User: What chemical problem does this site on bacterial S-adenosylmethionine decarboxylase proenzyme pose for a nanobody?

Advisor: Its helical and strand surfaces mix oily side chains with charged ones. A binder has to cover the former while replacing the hydrogen bonds that polar groups lose when water is displaced. All structures here are models, and the binding outcomes are predicted from them, not measured.

User: Here is the target: MGSTETYGDHFLVDLHGCDASVIGSVEPTQEALLAAAKRCGSTIIKYFFHQFSPTGVSGVILIAESHFSVHTWPENNFVAVDIYTSGEVMKPDIAIAFLQDAFNAQRVEVFRVTRGQIEAGAVQDDE

And the starting nanobody: QVQLVESGGGLVQAGGSLRLSCAASGYTSSDYAMGWFRQAPGKEREGVAAMSWGGGLTLYADSVKGRFTISRDKGKNTVYLQMDSLKPEDTATYYCAAGRSFSLSLPYDHWGQGTQVTVSS

A model of the two together, with the target as the first chain:
């Protein structure tokens, strides 16, 4: 019983009880996301982060393996991160652990969603 | 098919310790996050501790932080809950769970039958 090939996994990360002063400002948020991406073994291609007024951040990191994204709600001490990876080289839980520490999150929830299923040739002869 | 079998429950005096074990089969641990949940009579089931599929992240309920430790046997498909400094409030049926999601609050895909822990004062 071999594993089924897929187009990778999407990790939808909810971080609760985060430090509003950190997640409200683009500079510390960008620094944390870029560091998390490097620590988990991804290859960063490009990135863009936007500072909202009066507070809050949205950002994306294009990686060779797919992407990271972030959106923060400092007023609710909440951060949503997604990590899409198509390879085994990346270790997303290392990135998530780093972000939990960087944002001082009190609670973390992660939804792992498999993206697509790659058919491995013809269907076996089962009835 | 994923099967989870808990063991290690029992009766213990307050201040004592127990170690729960969850033997898992039918999958590799790298595909699943593992969690321990508990339910006392008349109460909602609550998350106690969880470990990510890669083992790099753990979560604990505030009520058990510093007293309980989730761990994994690297040579086996076994997850443990070390419970120290037990209190009567820890009395509950403890369930092992496995899922693709990682949280203390979300439903997991697979559950064990539960093991009873009773802490007497």

Numbering is sequential along each chain, and the parent in each round is the best design so far. If I introduce G54A and L57R together, does binding go down?

Advisor: Yes, predicted binding drops sharply. In the parent's CDR2, the Gly54 backbone hydrogen-bonds to target Asp93, and Leu57 rests against target Ile96 and Ala97. The variant has no reliable pose. A crowded turn or a charge on an oily patch could be responsible, but the substitutions cannot be judged separately.

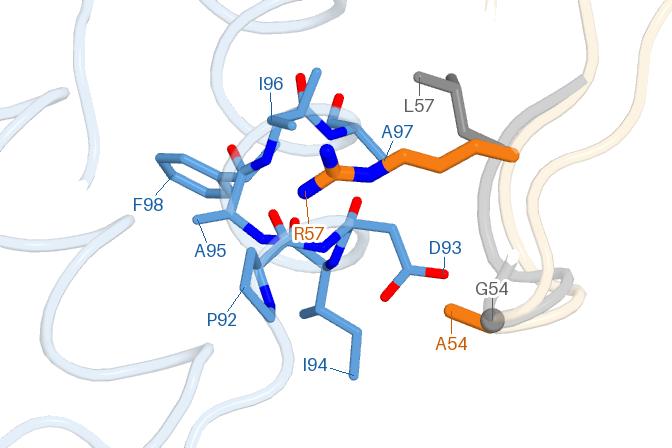
G54A and L57R overlaid on the parent's pose near Asp93, Ile96 and Ala97, with old side chains gray, new ones orange and target residues blue. These views use one predicted model apiece and draw its polar contacts as dashes; the text follows the consensus of the predictions, so the two can differ.

User: Is G55N a gain or a loss?

Advisor: Seemingly a large loss. Binder Gly55 also offers its backbone to target Asp93. With asparagine the model finds no convincing placement, leaving no new contacts to explain why.

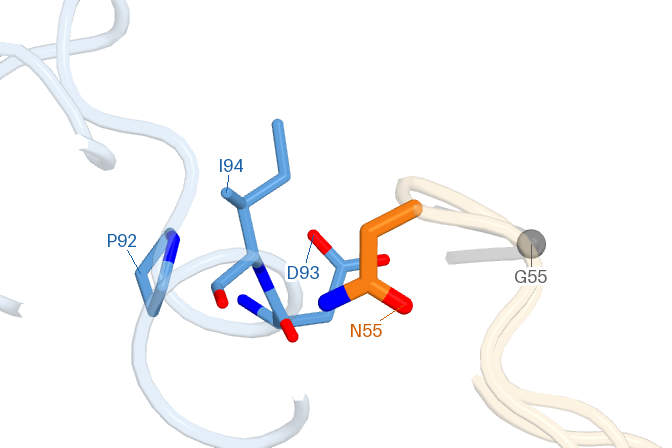
G55N overlaid on the parent's pose beside target Pro92, Asp93 and Ile94.

User: Suppose S101L were present. Would this be a poorer binder?

Advisor: Yes, it is predicted to be poorer. Ser101, in CDR3, only grazes the target strand from Val110 to Arg112. Leucine packs against target Phe111, and binder Arg100 gains a backbone hydrogen bond with target Arg112, but binder Leu106 loses contact with target Glu109. Oily bulk alone is apparently not enough here.

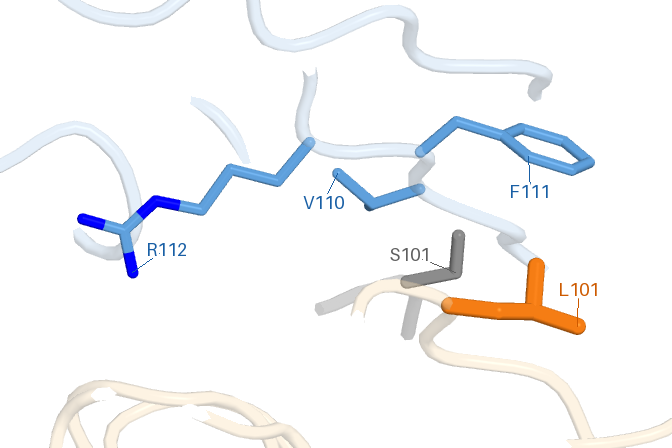
S101L beside target Val110, Phe111 and Arg112.

User: Can I order S52N without worrying about losing binding?

Advisor: No, predicted binding falls steeply. The binder's Ser52 hydrogen-bonds to target Asp93, and the asparagine variant has no dependable pose. The longer amide may not fit where the short hydroxyl does.

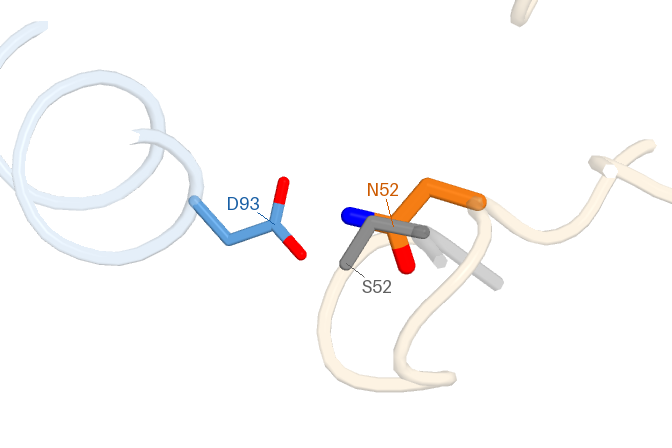
S52N near target Asp93.

User: Verdict on S101N?

Advisor: Beneficial, by prediction. Where serine makes only glancing contact, asparagine packs against target Phe111 and hydrogen-bonds to the backbone of target Arg112. Leucine's side chain cannot make that bond, which probably explains the difference. This becomes the parent.

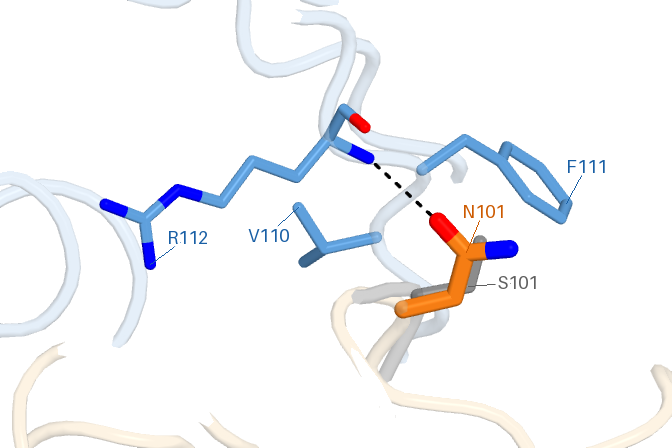
S101N beside target Val110, Phe111 and Arg112.

User: Imagine the parent with only N101W added. How would its affinity compare?

Advisor: Predicted affinity is much lower. Tryptophan covers target Val110 and Phe111 but gives up asparagine's hydrogen bond. Binder Arg100 also trades its salt bridge with target Asp9 for contacts with Phe111 and the Arg112 backbone, suggesting that the large ring disturbs the loop.

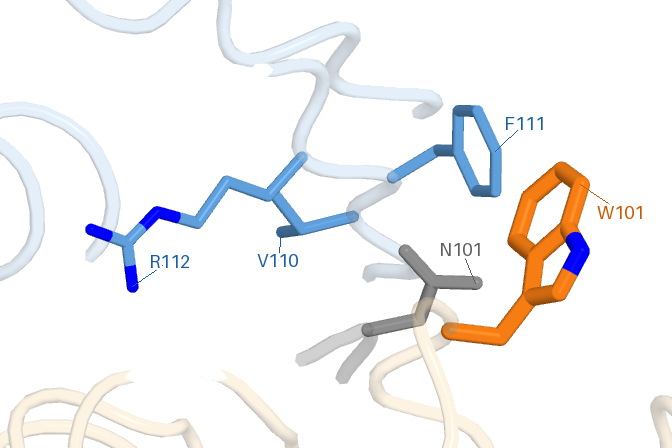
N101W beside target Val110, Phe111 and Arg112.

User: If I introduce G56L, does binding go down?

Advisor: No, it goes up in the prediction. This CDR2 position keeps its backbone hydrogen bond to target Asp93, and leucine adds packing against Asp93 and Ile94. It likely buries helix surface that glycine leaves uncovered. G56L is carried forward.

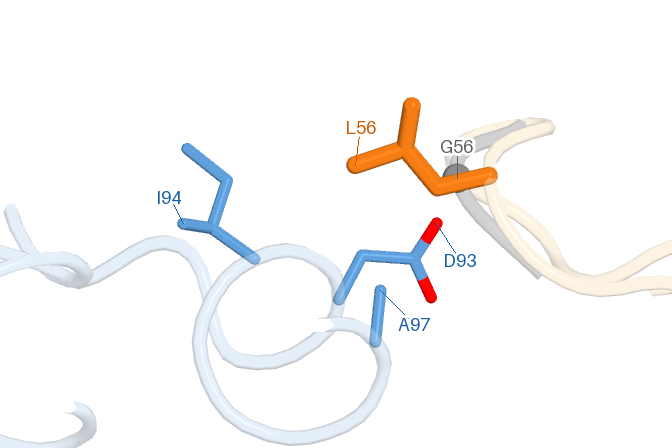
G56L beside target Asp93, Ile94 and Ala97.

User: Would you call S103R a gain or a loss?

Advisor: Seemingly a wash. Binder Ser103 hydrogen-bonds to target Glu109. Arginine instead lies against Glu109 and Phe111, forming no salt bridge despite the opposite charges, while binder Leu106 loses Phe111. The gains and losses may cancel, and serine stays.

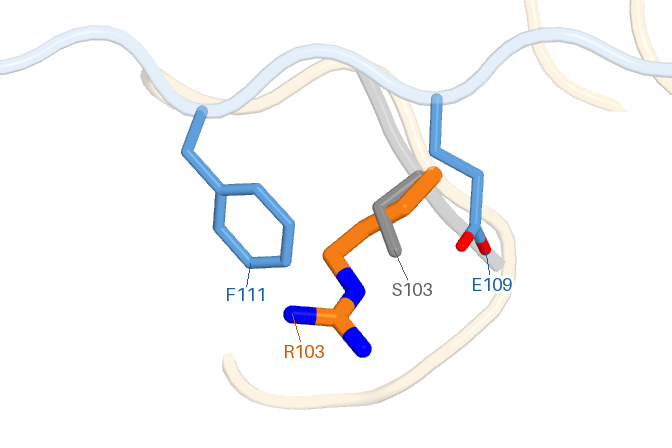
S103R beside target Glu109 and Phe111.

User: Suppose the parent carried G55D. Would it bind more poorly?

Advisor: No, it is modelled as about equally good. Binder Asp55 loses glycine's backbone bond and hardly meets target Asp93. Glycine is thus not indispensable in this parent, though the contacts don't explain why aspartate is tolerated when asparagine fares so badly in the starting design.

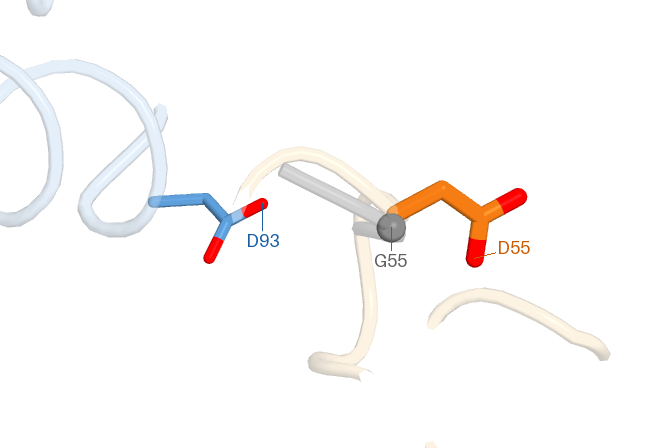
G55D near target Asp93.

User: Can I order R100Q without risking binding?

Advisor: Yes, predicted binding holds steady. Binder Arg100 forms a salt bridge with target Asp9 and a hydrogen bond to Thr114, but sits near the positive Arg112. Glutamine keeps only the packing against Arg112. Relief from repulsion may offset the lost bonds. The parent is unchanged.

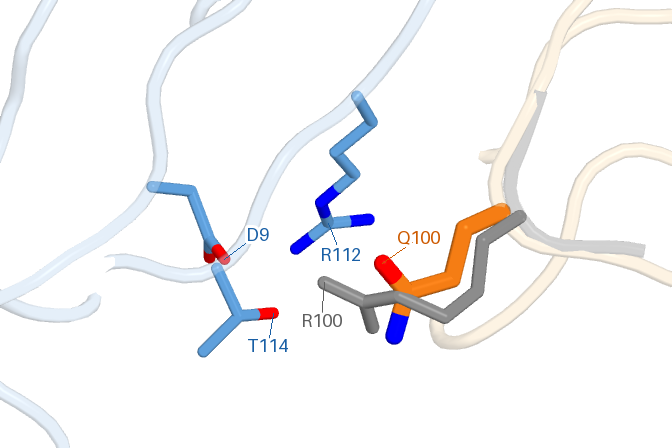
R100Q near target Asp9, Arg112 and Thr114.

User: Verdict on W53F with S103T?

Advisor: Beneficial in the model. Binder Phe53 keeps tryptophan's contacts with target Phe11 and Val110 and adds Arg112, to which binder Asp31 gains a backbone hydrogen bond. Binder Thr103 retains serine's bond to target Glu109 and, with its extra methyl, packs against Glu109 and Phe111. Either substitution could supply the gain, and both enter the parent.

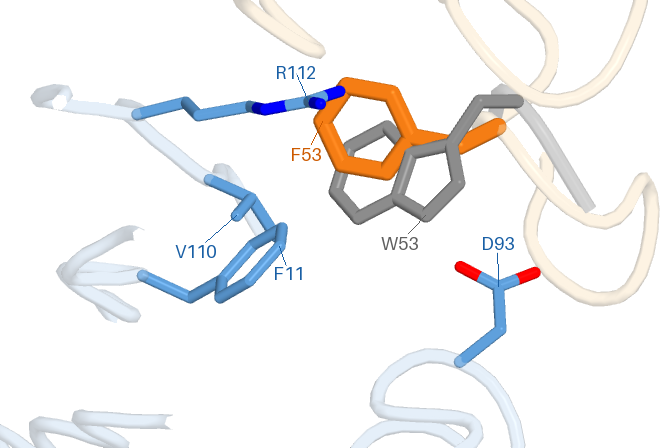
The W53F substitution with target Phe11, Asp93, Val110 and Arg112.

User: How would affinity compare with F53R and N101M added?

Advisor: It is predicted to be far lower, and no credible pose emerges. The pair removes both the ring lying on target Phe11 and Val110 and the amide bonded to the Arg112 backbone. It also puts a positive charge near Arg112. Any of these could contribute.

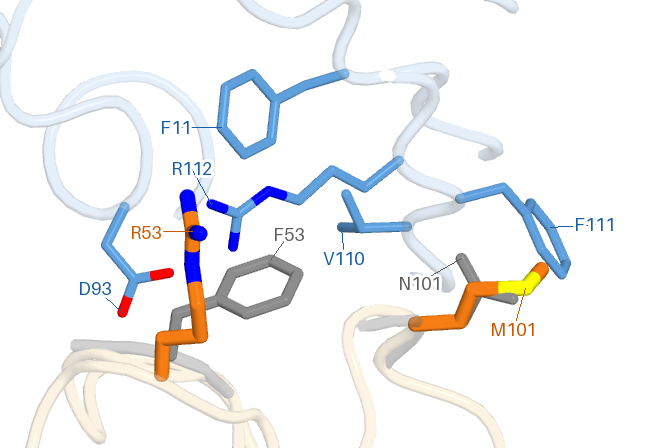
F53R and N101M overlaid on the parent's pose near target Phe11, Val110, Phe111 and Arg112.

User: If I introduce N101L, does binding go down?

Advisor: Yes, computed binding drops heavily. Leucine still touches target Phe111, but its side chain cannot bond to the Arg112 backbone. Binder Thr103 and Leu106 lose Phe111, and binder Ser105 loses its bond to target Glu109. New links from binder Asp31 and Arg100 to Arg112 do not compensate, so asparagine may help seat the whole loop.

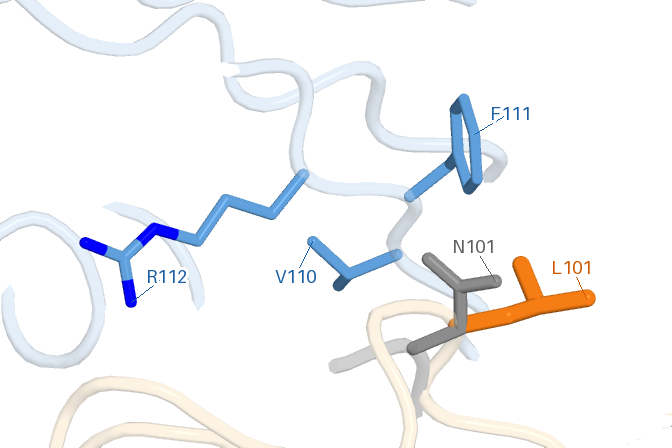
N101L beside target Val110, Phe111 and Arg112.

User: Is F102M a gain or a loss?

Advisor: Seemingly neither. Like phenylalanine, methionine at this CDR3 position packs against target Val108 and Val110 and pairs backbone to backbone with Val110. Binder Phe53 loses target Phe11 and Val110, while binder Tyr32 picks up Phe11. A ring at 102 appears optional, though the parent keeps it.

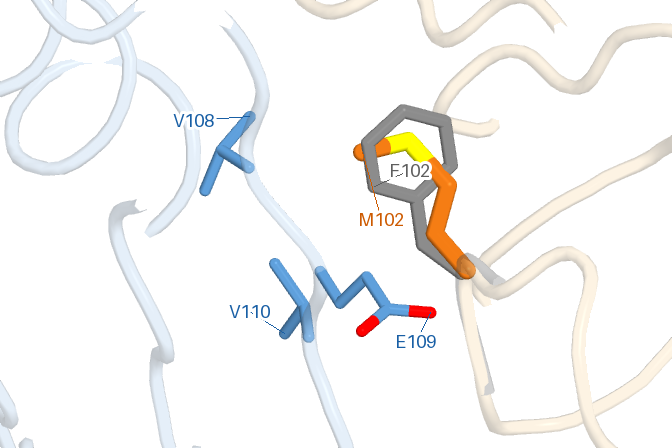
F102M along target Val108, Glu109 and Val110.

User: Suppose F53L and L56K were both present. Would the binder be poorer?

Advisor: No, predictions put it about level with the parent. Binder Leu53 makes no lasting contact, and Lys56 keeps target Asp93 but loses Ile94. Binder Gly54 and Gly55 lose their bonds to Asp93. Binder Tyr32 reaches target Phe11 and hydrogen-bonds to Asp93, perhaps compensating. Neither substitution is kept.

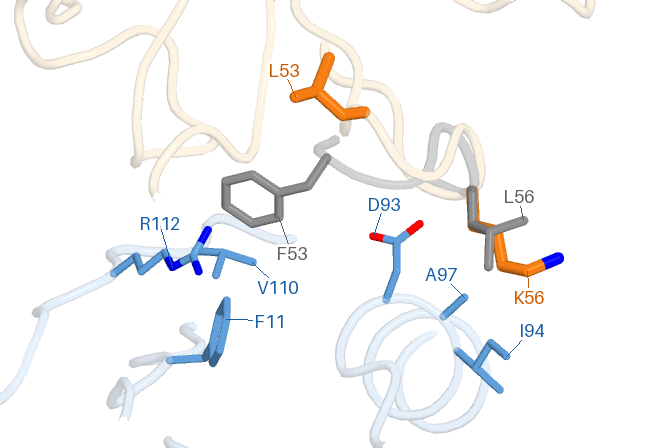
F53L and L56K near target Phe11, Asp93, Ile94 and Val110.

User: Can I safely order R100Q with N101H?

Advisor: Yes, binding is expected to hold. Binder Gln100 sheds arginine's bond to target Thr114 and its repulsion with Arg112. Binder His101 preserves asparagine's packing on target Phe111 and its bond to the Arg112 backbone, consistent with that bond mattering. The parent stands.

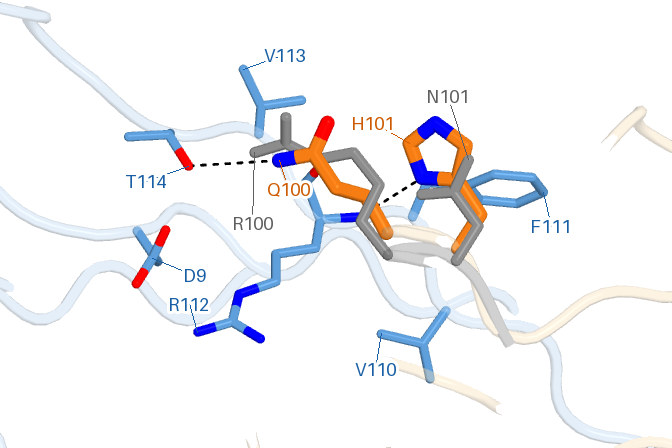
R100Q and N101H near target Phe111, Arg112 and Thr114.

User: Verdict on F102L?

Advisor: Neutral, as modelled. Leucine keeps the packing and backbone pairing with target Val110 but loses Val108. Binder Tyr32 again takes over target Phe11 from binder Phe53. The backbone bond may matter more than the exact hydrophobic side chain, and Phe102 stays.

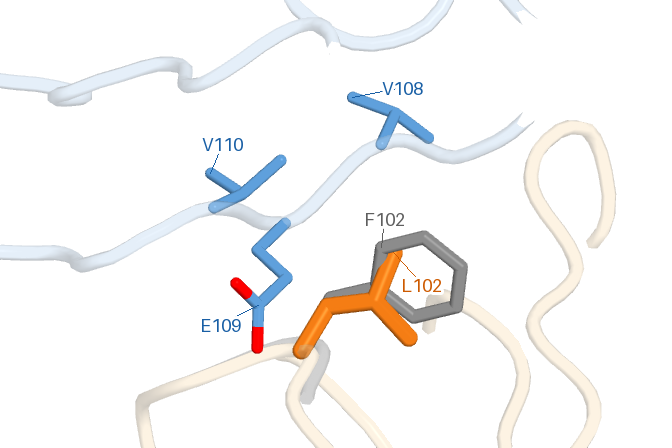
F102L along target Val108, Glu109 and Val110.

User: Imagine changing only L57V. How would affinity compare?

Advisor: Predicted affinity is roughly unchanged. The shorter valine keeps target Ala97 but loses Ile96, while binder Leu56 gains contact with Ala97, possibly making up the difference. Leu57 is retained.

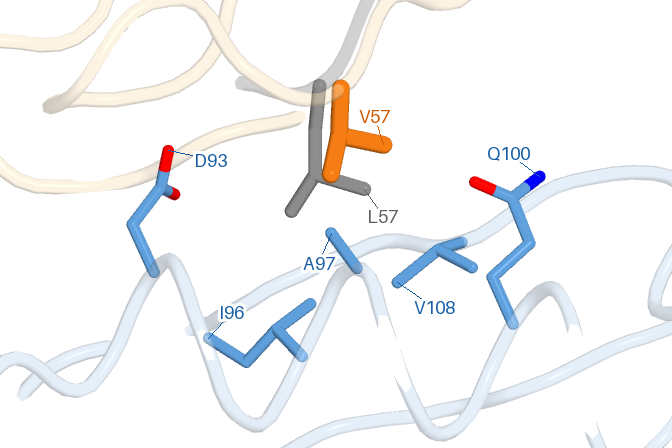
L57V near target Ile96 and Ala97.

User: Which design is best overall?

Advisor: The one carrying W53F, G56L, S101N and S103T, which has a confidently modelled interface and is predicted to bind far better than the start.

Its sequence is: QVQLVESGGGLVQAGGSLRLSCAASGYTSSDYAMGWFRQAPGKEREGVAAMSFGGLLTLYADSVKGRFTISRDKGKNTVYLQMDSLKPEDTATYYCAAGRNFTLSLPYDHWGQGTQVTVSS

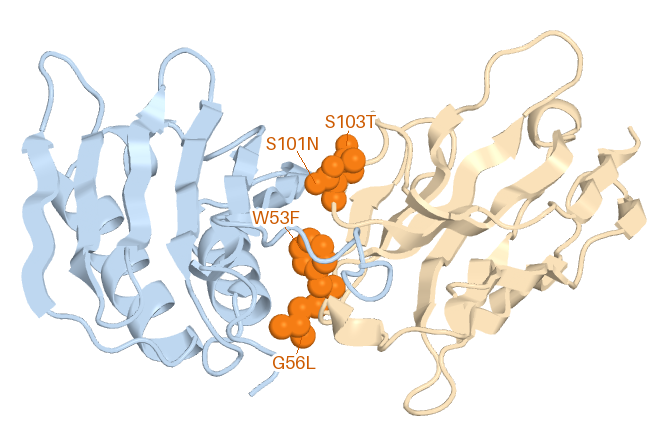
The final complex, with the target pale blue, the binder pale orange and side chains that differ from the start as orange spheres.

User: What does this target want from a binder?

Advisor: On the helix, the predictions favor a CDR2 that surrounds target Asp93 with hydrogen bonds from Ser52 and the backbone of 54 to 56. Leucine at 56 and an aliphatic residue at 57 cover the neighboring oily surface. Phe53 reaches target Phe11 and Val110, though binder Tyr32 can apparently stand in on Phe11.

On the strand, they favor a CDR3 with a hydrogen-bonding side chain at 101, such as asparagine, that reaches the target's Arg112 backbone. Position 102 suits a hydrophobic residue whose backbone pairs with target Val110. Hydroxyls at 103 and 105 meet target Glu109, Leu106 covers target Phe111, and position 100 need not be charged.

They argue against leucine or tryptophan at 101, asparagine at 52 or 55, and the pairs G54A with L57R and F53R with N101M.